The target was a HicB family antitoxin from a type II toxin-antitoxin system in an unclassified Moraxella, possibly just one domain of it. The site combined a helical face, neighboring strands and their loops.

Target sequence: MTNTMTINDHEAIITFDSEIGLFYGEFIGLNGSAGFYGDSTDDLYEQGALSLHRFLEVCSEQGINPYQS

The starting nanobody, numbered sequentially along its chain rather than by an antibody scheme: QVQLQESGGGLVQAGGSLTLSCAVSGLTFSDATMGWFRQAPGKEREFVAAIMSISDRPYYTDSVKGRFTISRDNAKNTVFLQMNSLKPEDTAVYYCAALAGEYGLKITKPSPYDYWGQGTQVTVSS

This is the structural model for those sequences.
Amino acid sequence: MTNTMTINDHEAIITFDSEIGLFYGEFIGLNGSAGFYGDSTDDLYEQGALSLHRFLEVCSEQGINPYQS
Amino acid sequence: QVQLQESGGGLVQAGGSLTLSCAVSGLTFSDATMGWFRQAPGKEREFVAAIMSISDRPYYTDSVKGRFTISRDNAKNTVFLQMNSLKPEDTAVYYCAALAGEYGLKITKPSPYDYWGQGTQVTVSS
């Protein structure tokens, strides 16, 4: 069973990580990986936004299209 | 060359404390997610703790929450694991690991981590 969230117009798949008792999110449709952890919907939004922002920053710094390889 | 070197392991009585250190060179330390894993004989390497580069937010496996604290010192390129209230089941080789590539992979699994230390033995006697 797969749950999804939309964070800053980007979709992420949410699963439970039993090793640490938190939800794990990973954005889809990106040219690379951007994941995050949270203990609530609000926490997931905050952490996901930070992860997405950092991913886009790295792509910009390296001249990489974040949505196409 | 990226190098990770653990120190601070040893023999300690149950209820005691140890501080593990991992000195890191050859990468941009402030951008890396740092993790600690451990492996007891005959068992798989298991997640202990990690500190993510984005937020400096620490994460712990349930069995160590409240007893272990992960921290980092970017000026020294060093990650620490403060281990308190040690139990015999904490006995293992402890490995430092770094995820320096693309950010946001699952931090609780060994496979995303690019670089590993040689390990330091922690033995907790009853």

Every structure and outcome here was computed; none was measured. At the start, the binder's CDR1 and CDR2 reached the helical face, CDR3 lay along the strands, and framework residues met the loop carrying the target's Ile20.

## Trial 1: position 31

Glutamate in place of Asp31, in CDR1, probably left predicted binding about as tight as before. Aspartate formed a salt bridge with the target's Arg54, which the longer glutamate only grazed. That bridge seemed to matter little, and Asp31 stayed.

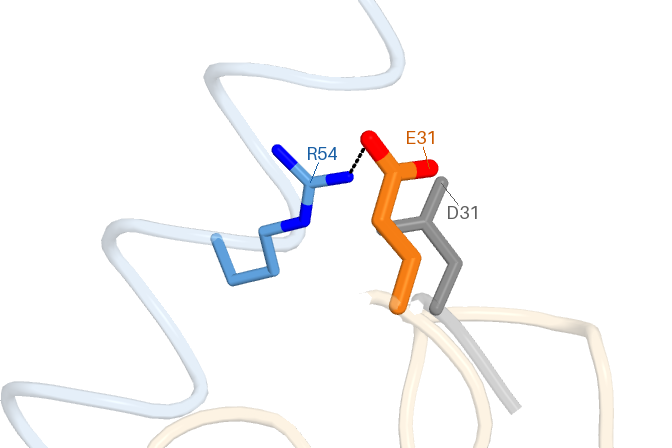
Glutamate in place of Asp31 beside Arg54, with the old side chain gray, the new one orange and target residues blue. In every panel, a dashed line is a polar contact in that particular model; the text goes by what most predictions agree on, which may be fewer bonds.

## Trial 2: position 54

With phenylalanine installed in place of Ile54, in CDR2, the nanobody was predicted to be a superior binder. Both side chains rested on the target's Leu50, Ser51 and Arg54, but the broad ring presumably covered that helical surface more fully. This became the best design so far.

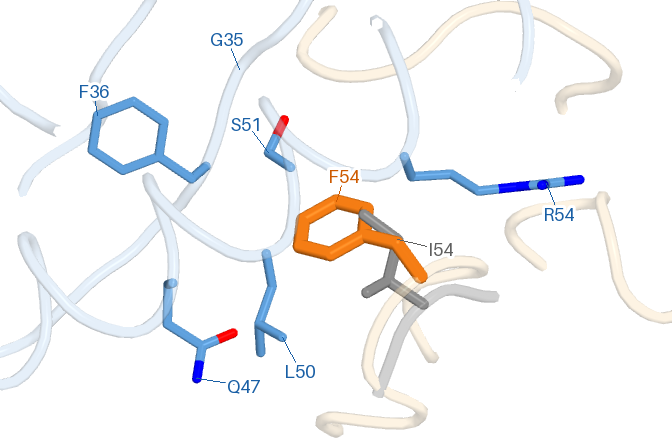
Phenylalanine in place of Ile54, near the target's Leu50, Ser51 and Arg54.

## Trial 3: position 55

For the binder carrying isoleucine in place of Ser55, in CDR2, modelled association was disfavored relative to the best design so far. Serine's hydroxyl had hydrogen-bonded to the target's Gln47, which isoleucine could only brush. The binder's Phe54 also lost Leu50, and Asp31 lost its salt bridge. Serine stayed.

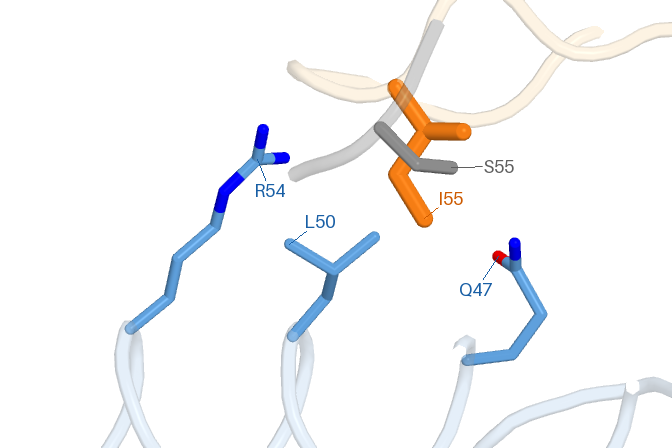
Isoleucine in place of Ser55, near the target's Gln47 and Leu50.

## Trial 4: position 57

The way I read the prediction, lysine in place of Arg57, in CDR2, was a non-event for binding. Either residue made a salt bridge with the target's Asp43, suggesting that positive charge counted more than shape. Arginine was retained.

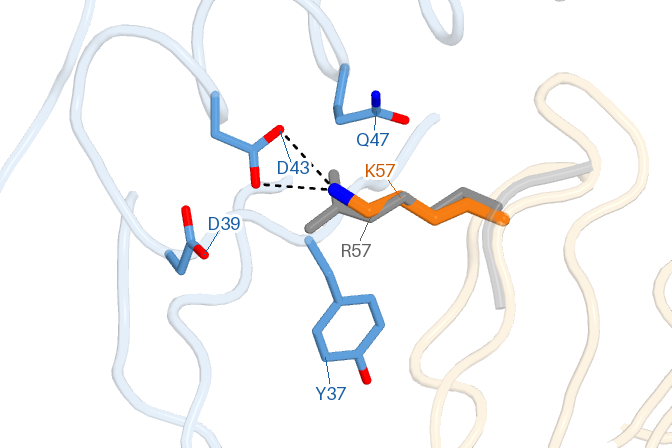
Lysine in place of Arg57, near the target's Asp43.

## Trial 5: position 55

There was reason to expect that tyrosine in place of Ser55 would make binding weaker. It gave up the hydrogen bond to the target's Gln47 and leaned on Leu50, which the binder's Phe54 no longer touched. Asp31's salt bridge went too. Bulk here apparently unsettled the neighbors, so serine remained.

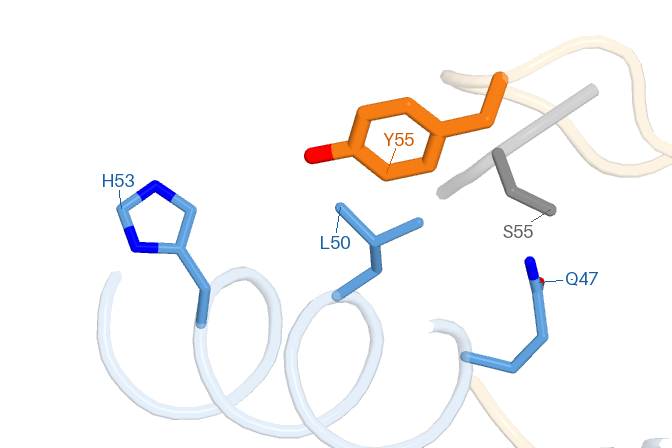
Tyrosine in place of Ser55, near the target's Gln47, Leu50 and His53.

## Trial 6: positions 103 and 105

Phenylalanine in place of Tyr103, together with lysine in place of Leu105, both in CDR3, probably tightened predicted binding. The new ring added the target's Phe55 to existing contacts with Arg54 and Val58, and backbone hydrogen bonding spread from Ala34 to Ser33 and Gly35. Lysine lay against Ser33, as leucine had. Neither swap could be credited alone, and both were carried forward.

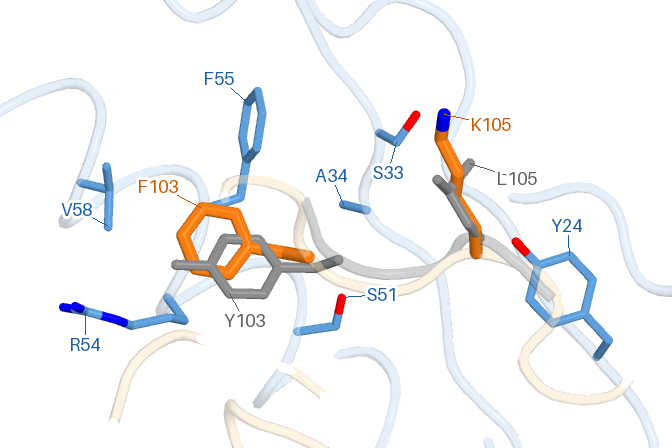
Phenylalanine in place of Tyr103 and lysine in place of Leu105, near the target's Ser33, Arg54, Phe55 and Val58.

## Trial 7: position 105

With isoleucine in place of Lys105, the model pointed to an inferior binder. Lysine had nestled against the target's Ser33, whereas isoleucine only skimmed Tyr24, Ser33 and Tyr37. Branching close to the backbone, which lysine and leucine both lack, may have fitted poorly. Lysine stayed.

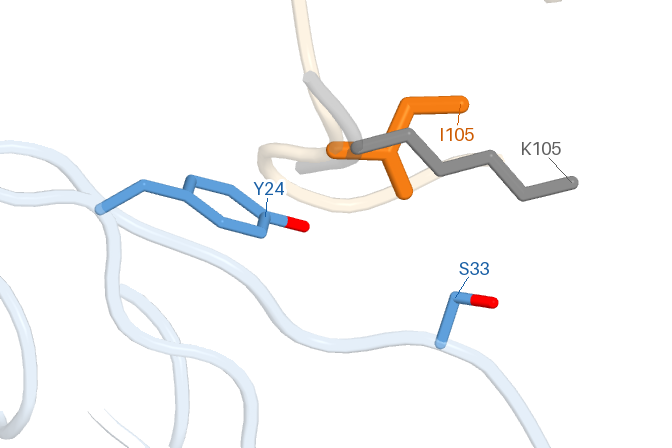
Isoleucine in place of Lys105, near the target's Tyr24 and Ser33.

## Trial 8: position 52

For the binder carrying isoleucine in place of Met52, in CDR2, association was predicted to be less favorable. Flexible methionine reached the target's Tyr37, while the shorter isoleucine held no lasting contact. New hydrogen bonds from the binder's Tyr59 and Lys65 to the target backbone apparently did not compensate, and methionine was kept.

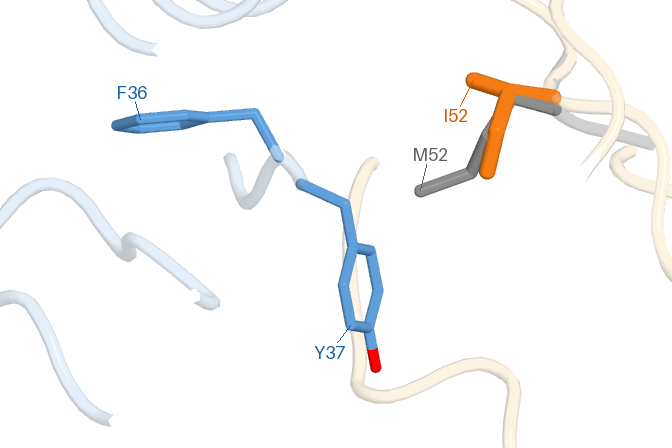
Isoleucine in place of Met52, near the target's Phe36 and Tyr37.

## Trial 9: positions 59 and 106

Glutamine in place of Tyr59, in CDR2, with tyrosine in place of Lys106, in CDR3, was to my eye a large loss for predicted binding. Tyr59 had covered the target's Ile20, Leu22 and Tyr37, and Lys106 had lain on Tyr24. The variant could not be placed reliably, so neither swap could be singled out. Both were dropped.

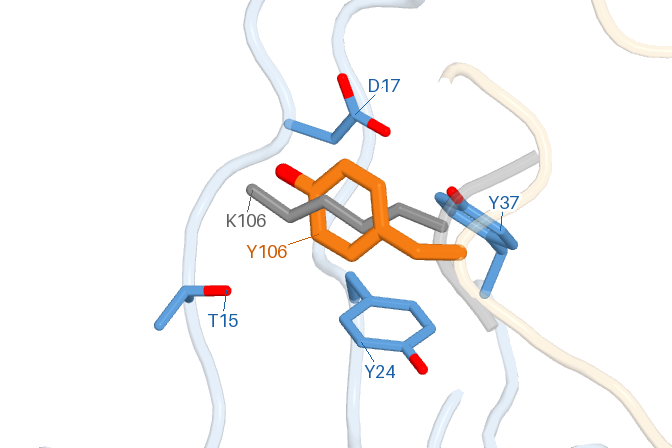
Tyrosine in place of Lys106, near the target's Asp17, Tyr24 and Tyr37.

## Trial 10: position 59

There was reason to expect that tryptophan in place of Tyr59 would make binding far weaker. No trustworthy arrangement emerged, leaving no new contacts to inspect. Perhaps the hydrophobic patch formed by the target's Ile20, Leu22 and Tyr37 suited a single aromatic ring in particular. Tyrosine stayed.

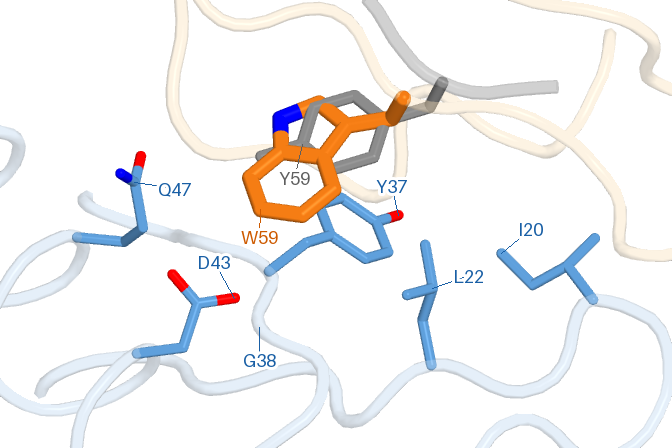
Tryptophan in place of Tyr59, near the target's Ile20, Leu22 and Tyr37.

## Trial 11: position 103

Valine in place of Phe103 probably left the modelled binder holding the target more tightly. Valine kept the target's Arg54 and Phe55, traded Val58 for Ser51, and retained only the Ser33 backbone hydrogen bond. Meanwhile the binder's Glu102 settled against Ser33 and hydrogen-bonded to its backbone. A compact side chain may have let the loop seat better. This became the best design so far.

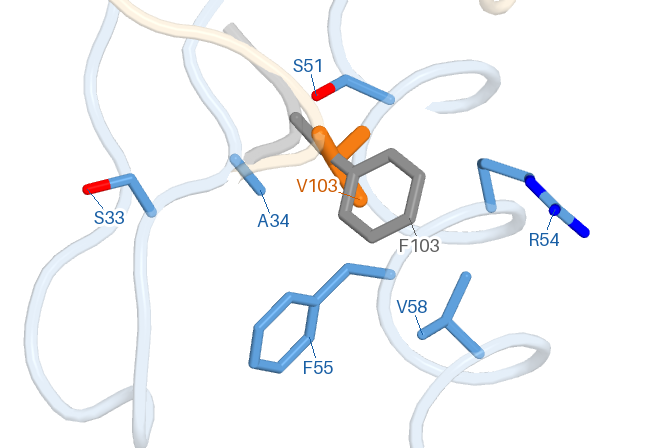
Valine in place of Phe103, near the target's Ser33, Ser51, Arg54 and Phe55.

## Trial 12: position 54

With isoleucine back in place of Phe54, the nanobody was predicted to be a far inferior binder. The ring had by now spanned the target's Phe36, Leu50, Ser51 and Arg54; isoleucine reached only the last two. The binder's Glu102 also let go of Ser33, hinting that the ring helped position CDR3. Phenylalanine stayed.

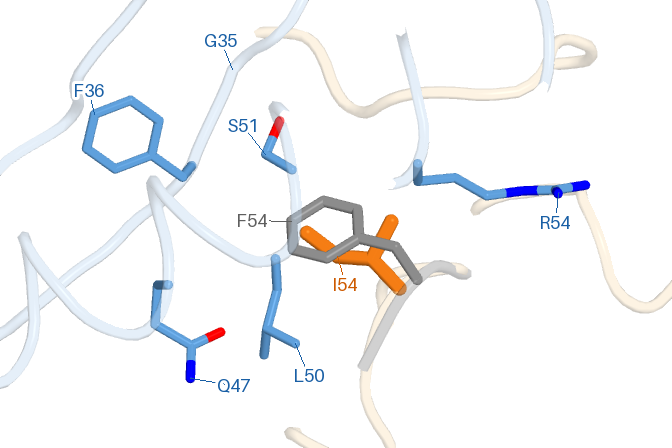
Isoleucine in place of Phe54, near the target's Phe36, Leu50, Ser51 and Arg54.

## Trial 13: position 99

For the binder carrying glutamine in place of Leu99, in CDR3, computed association was strongly disfavored. Leucine had no persistent target contact, while glutamine touched and hydrogen-bonded to the target's Tyr24. But the binder shifted, gaining contacts elsewhere while Glu102 lost Ser33 and Val103 lost Ser51. Leucine may have supported the loop's shape, and it was retained.

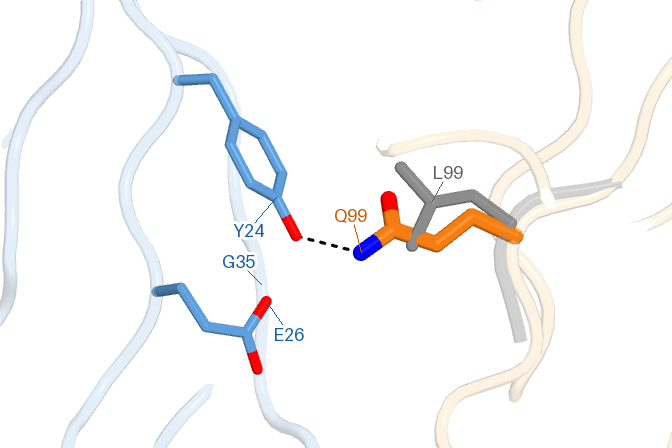
Glutamine in place of Leu99 near the target's Tyr24, with the old binder laid onto the new pose.

## Trial 14: position 103

As I read the model, tyrosine in place of Val103 was a loss for binding. The ring reached the target's Val58 instead of Ser51, and a backbone hydrogen bond to Gly35 returned, but the binder's Glu102 lost its bond to Ser33. Again the smaller residue seemed to seat the loop better, so valine stayed.

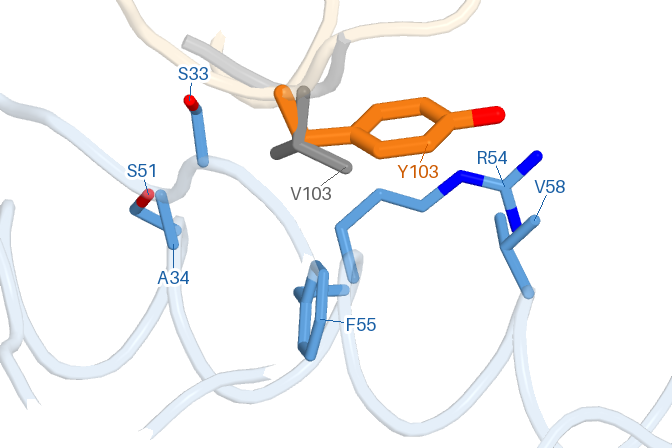
Tyrosine in place of Val103, near the target's Ser33, Arg54, Phe55 and Val58.

## Trial 15: positions 102 and 105

Alanine in place of Glu102, combined with isoleucine in place of Lys105, gave reason to expect far weaker binding. Both original side chains had met the target's Ser33, and the variant found no dependable placement. Isoleucine had already hurt in an earlier design, but alanine's share was unknown. Neither swap was kept.

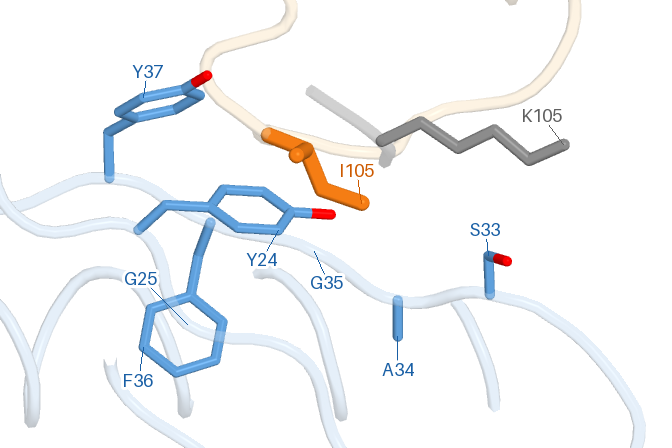
Isoleucine in place of Lys105 near the target's Tyr24 and Ser33, with the variant laid onto the earlier design's pose.

## Trial 16: position 55

Tyrosine in place of Ser55, now alongside Val103 and Lys105, probably left predicted binding much looser. Serine only grazed the target's Gln47 and Leu50 here, so crowding was a likelier explanation than a lost bond. As tyrosine pressed on Leu50, the binder's Phe54 lost Phe36, Val103 lost Ser51, and Glu102 lost its hydrogen bond to Ser33. Serine stayed.

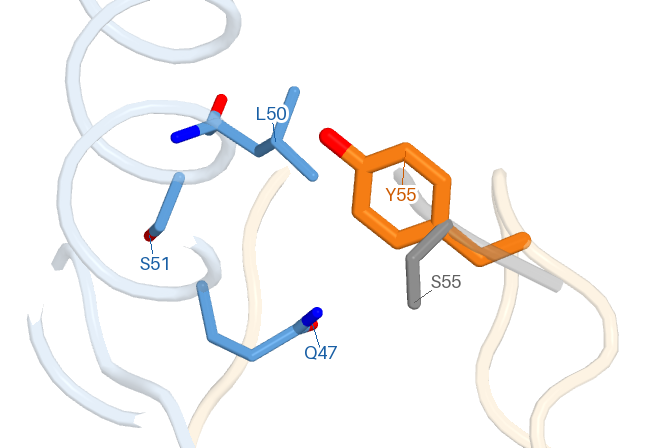
Tyrosine in place of Ser55, near the target's Gln47, Leu50 and Ser51.

The best design overall came from trial 11, with phenylalanine in place of Ile54, valine in place of Tyr103 and lysine in place of Leu105. It was predicted to bind far better than the start, with moderate confidence in its interface.

Final sequence: QVQLQESGGGLVQAGGSLTLSCAVSGLTFSDATMGWFRQAPGKEREFVAAIMSFSDRPYYTDSVKGRFTISRDNAKNTVFLQMNSLKPEDTAVYYCAALAGEVGKKITKPSPYDYWGQGTQVTVSS

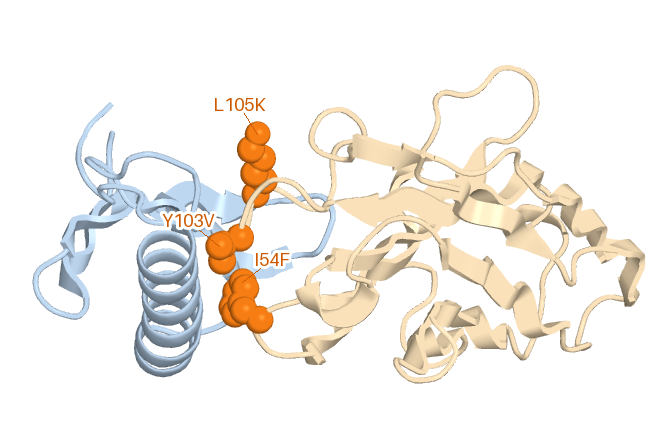
The final complex, with the target pale blue, the binder pale orange and side chains that differ from the start as orange spheres.

So what did this target want? Against its helix, the predictions favored phenylalanine at binder position 54, compact valine at 103 and small serine at 55, with either arginine or lysine at 57 facing the target's Asp43. Around the target's Tyr37, they favored the binder's flexible Met52 and aromatic Tyr59. Along CDR3, the preferred design set Glu102 and Lys105 against the target's Ser33, while the backbone of binder residues 103, 104, 106 and 107 hydrogen-bonded to the target.

The predictions argued against bulk at binder position 55, tryptophan at 59, isoleucine at 52, 54 or 105, and glutamine at 99. Above all, they disfavored gaining one new contact at the cost of those its neighbors already made.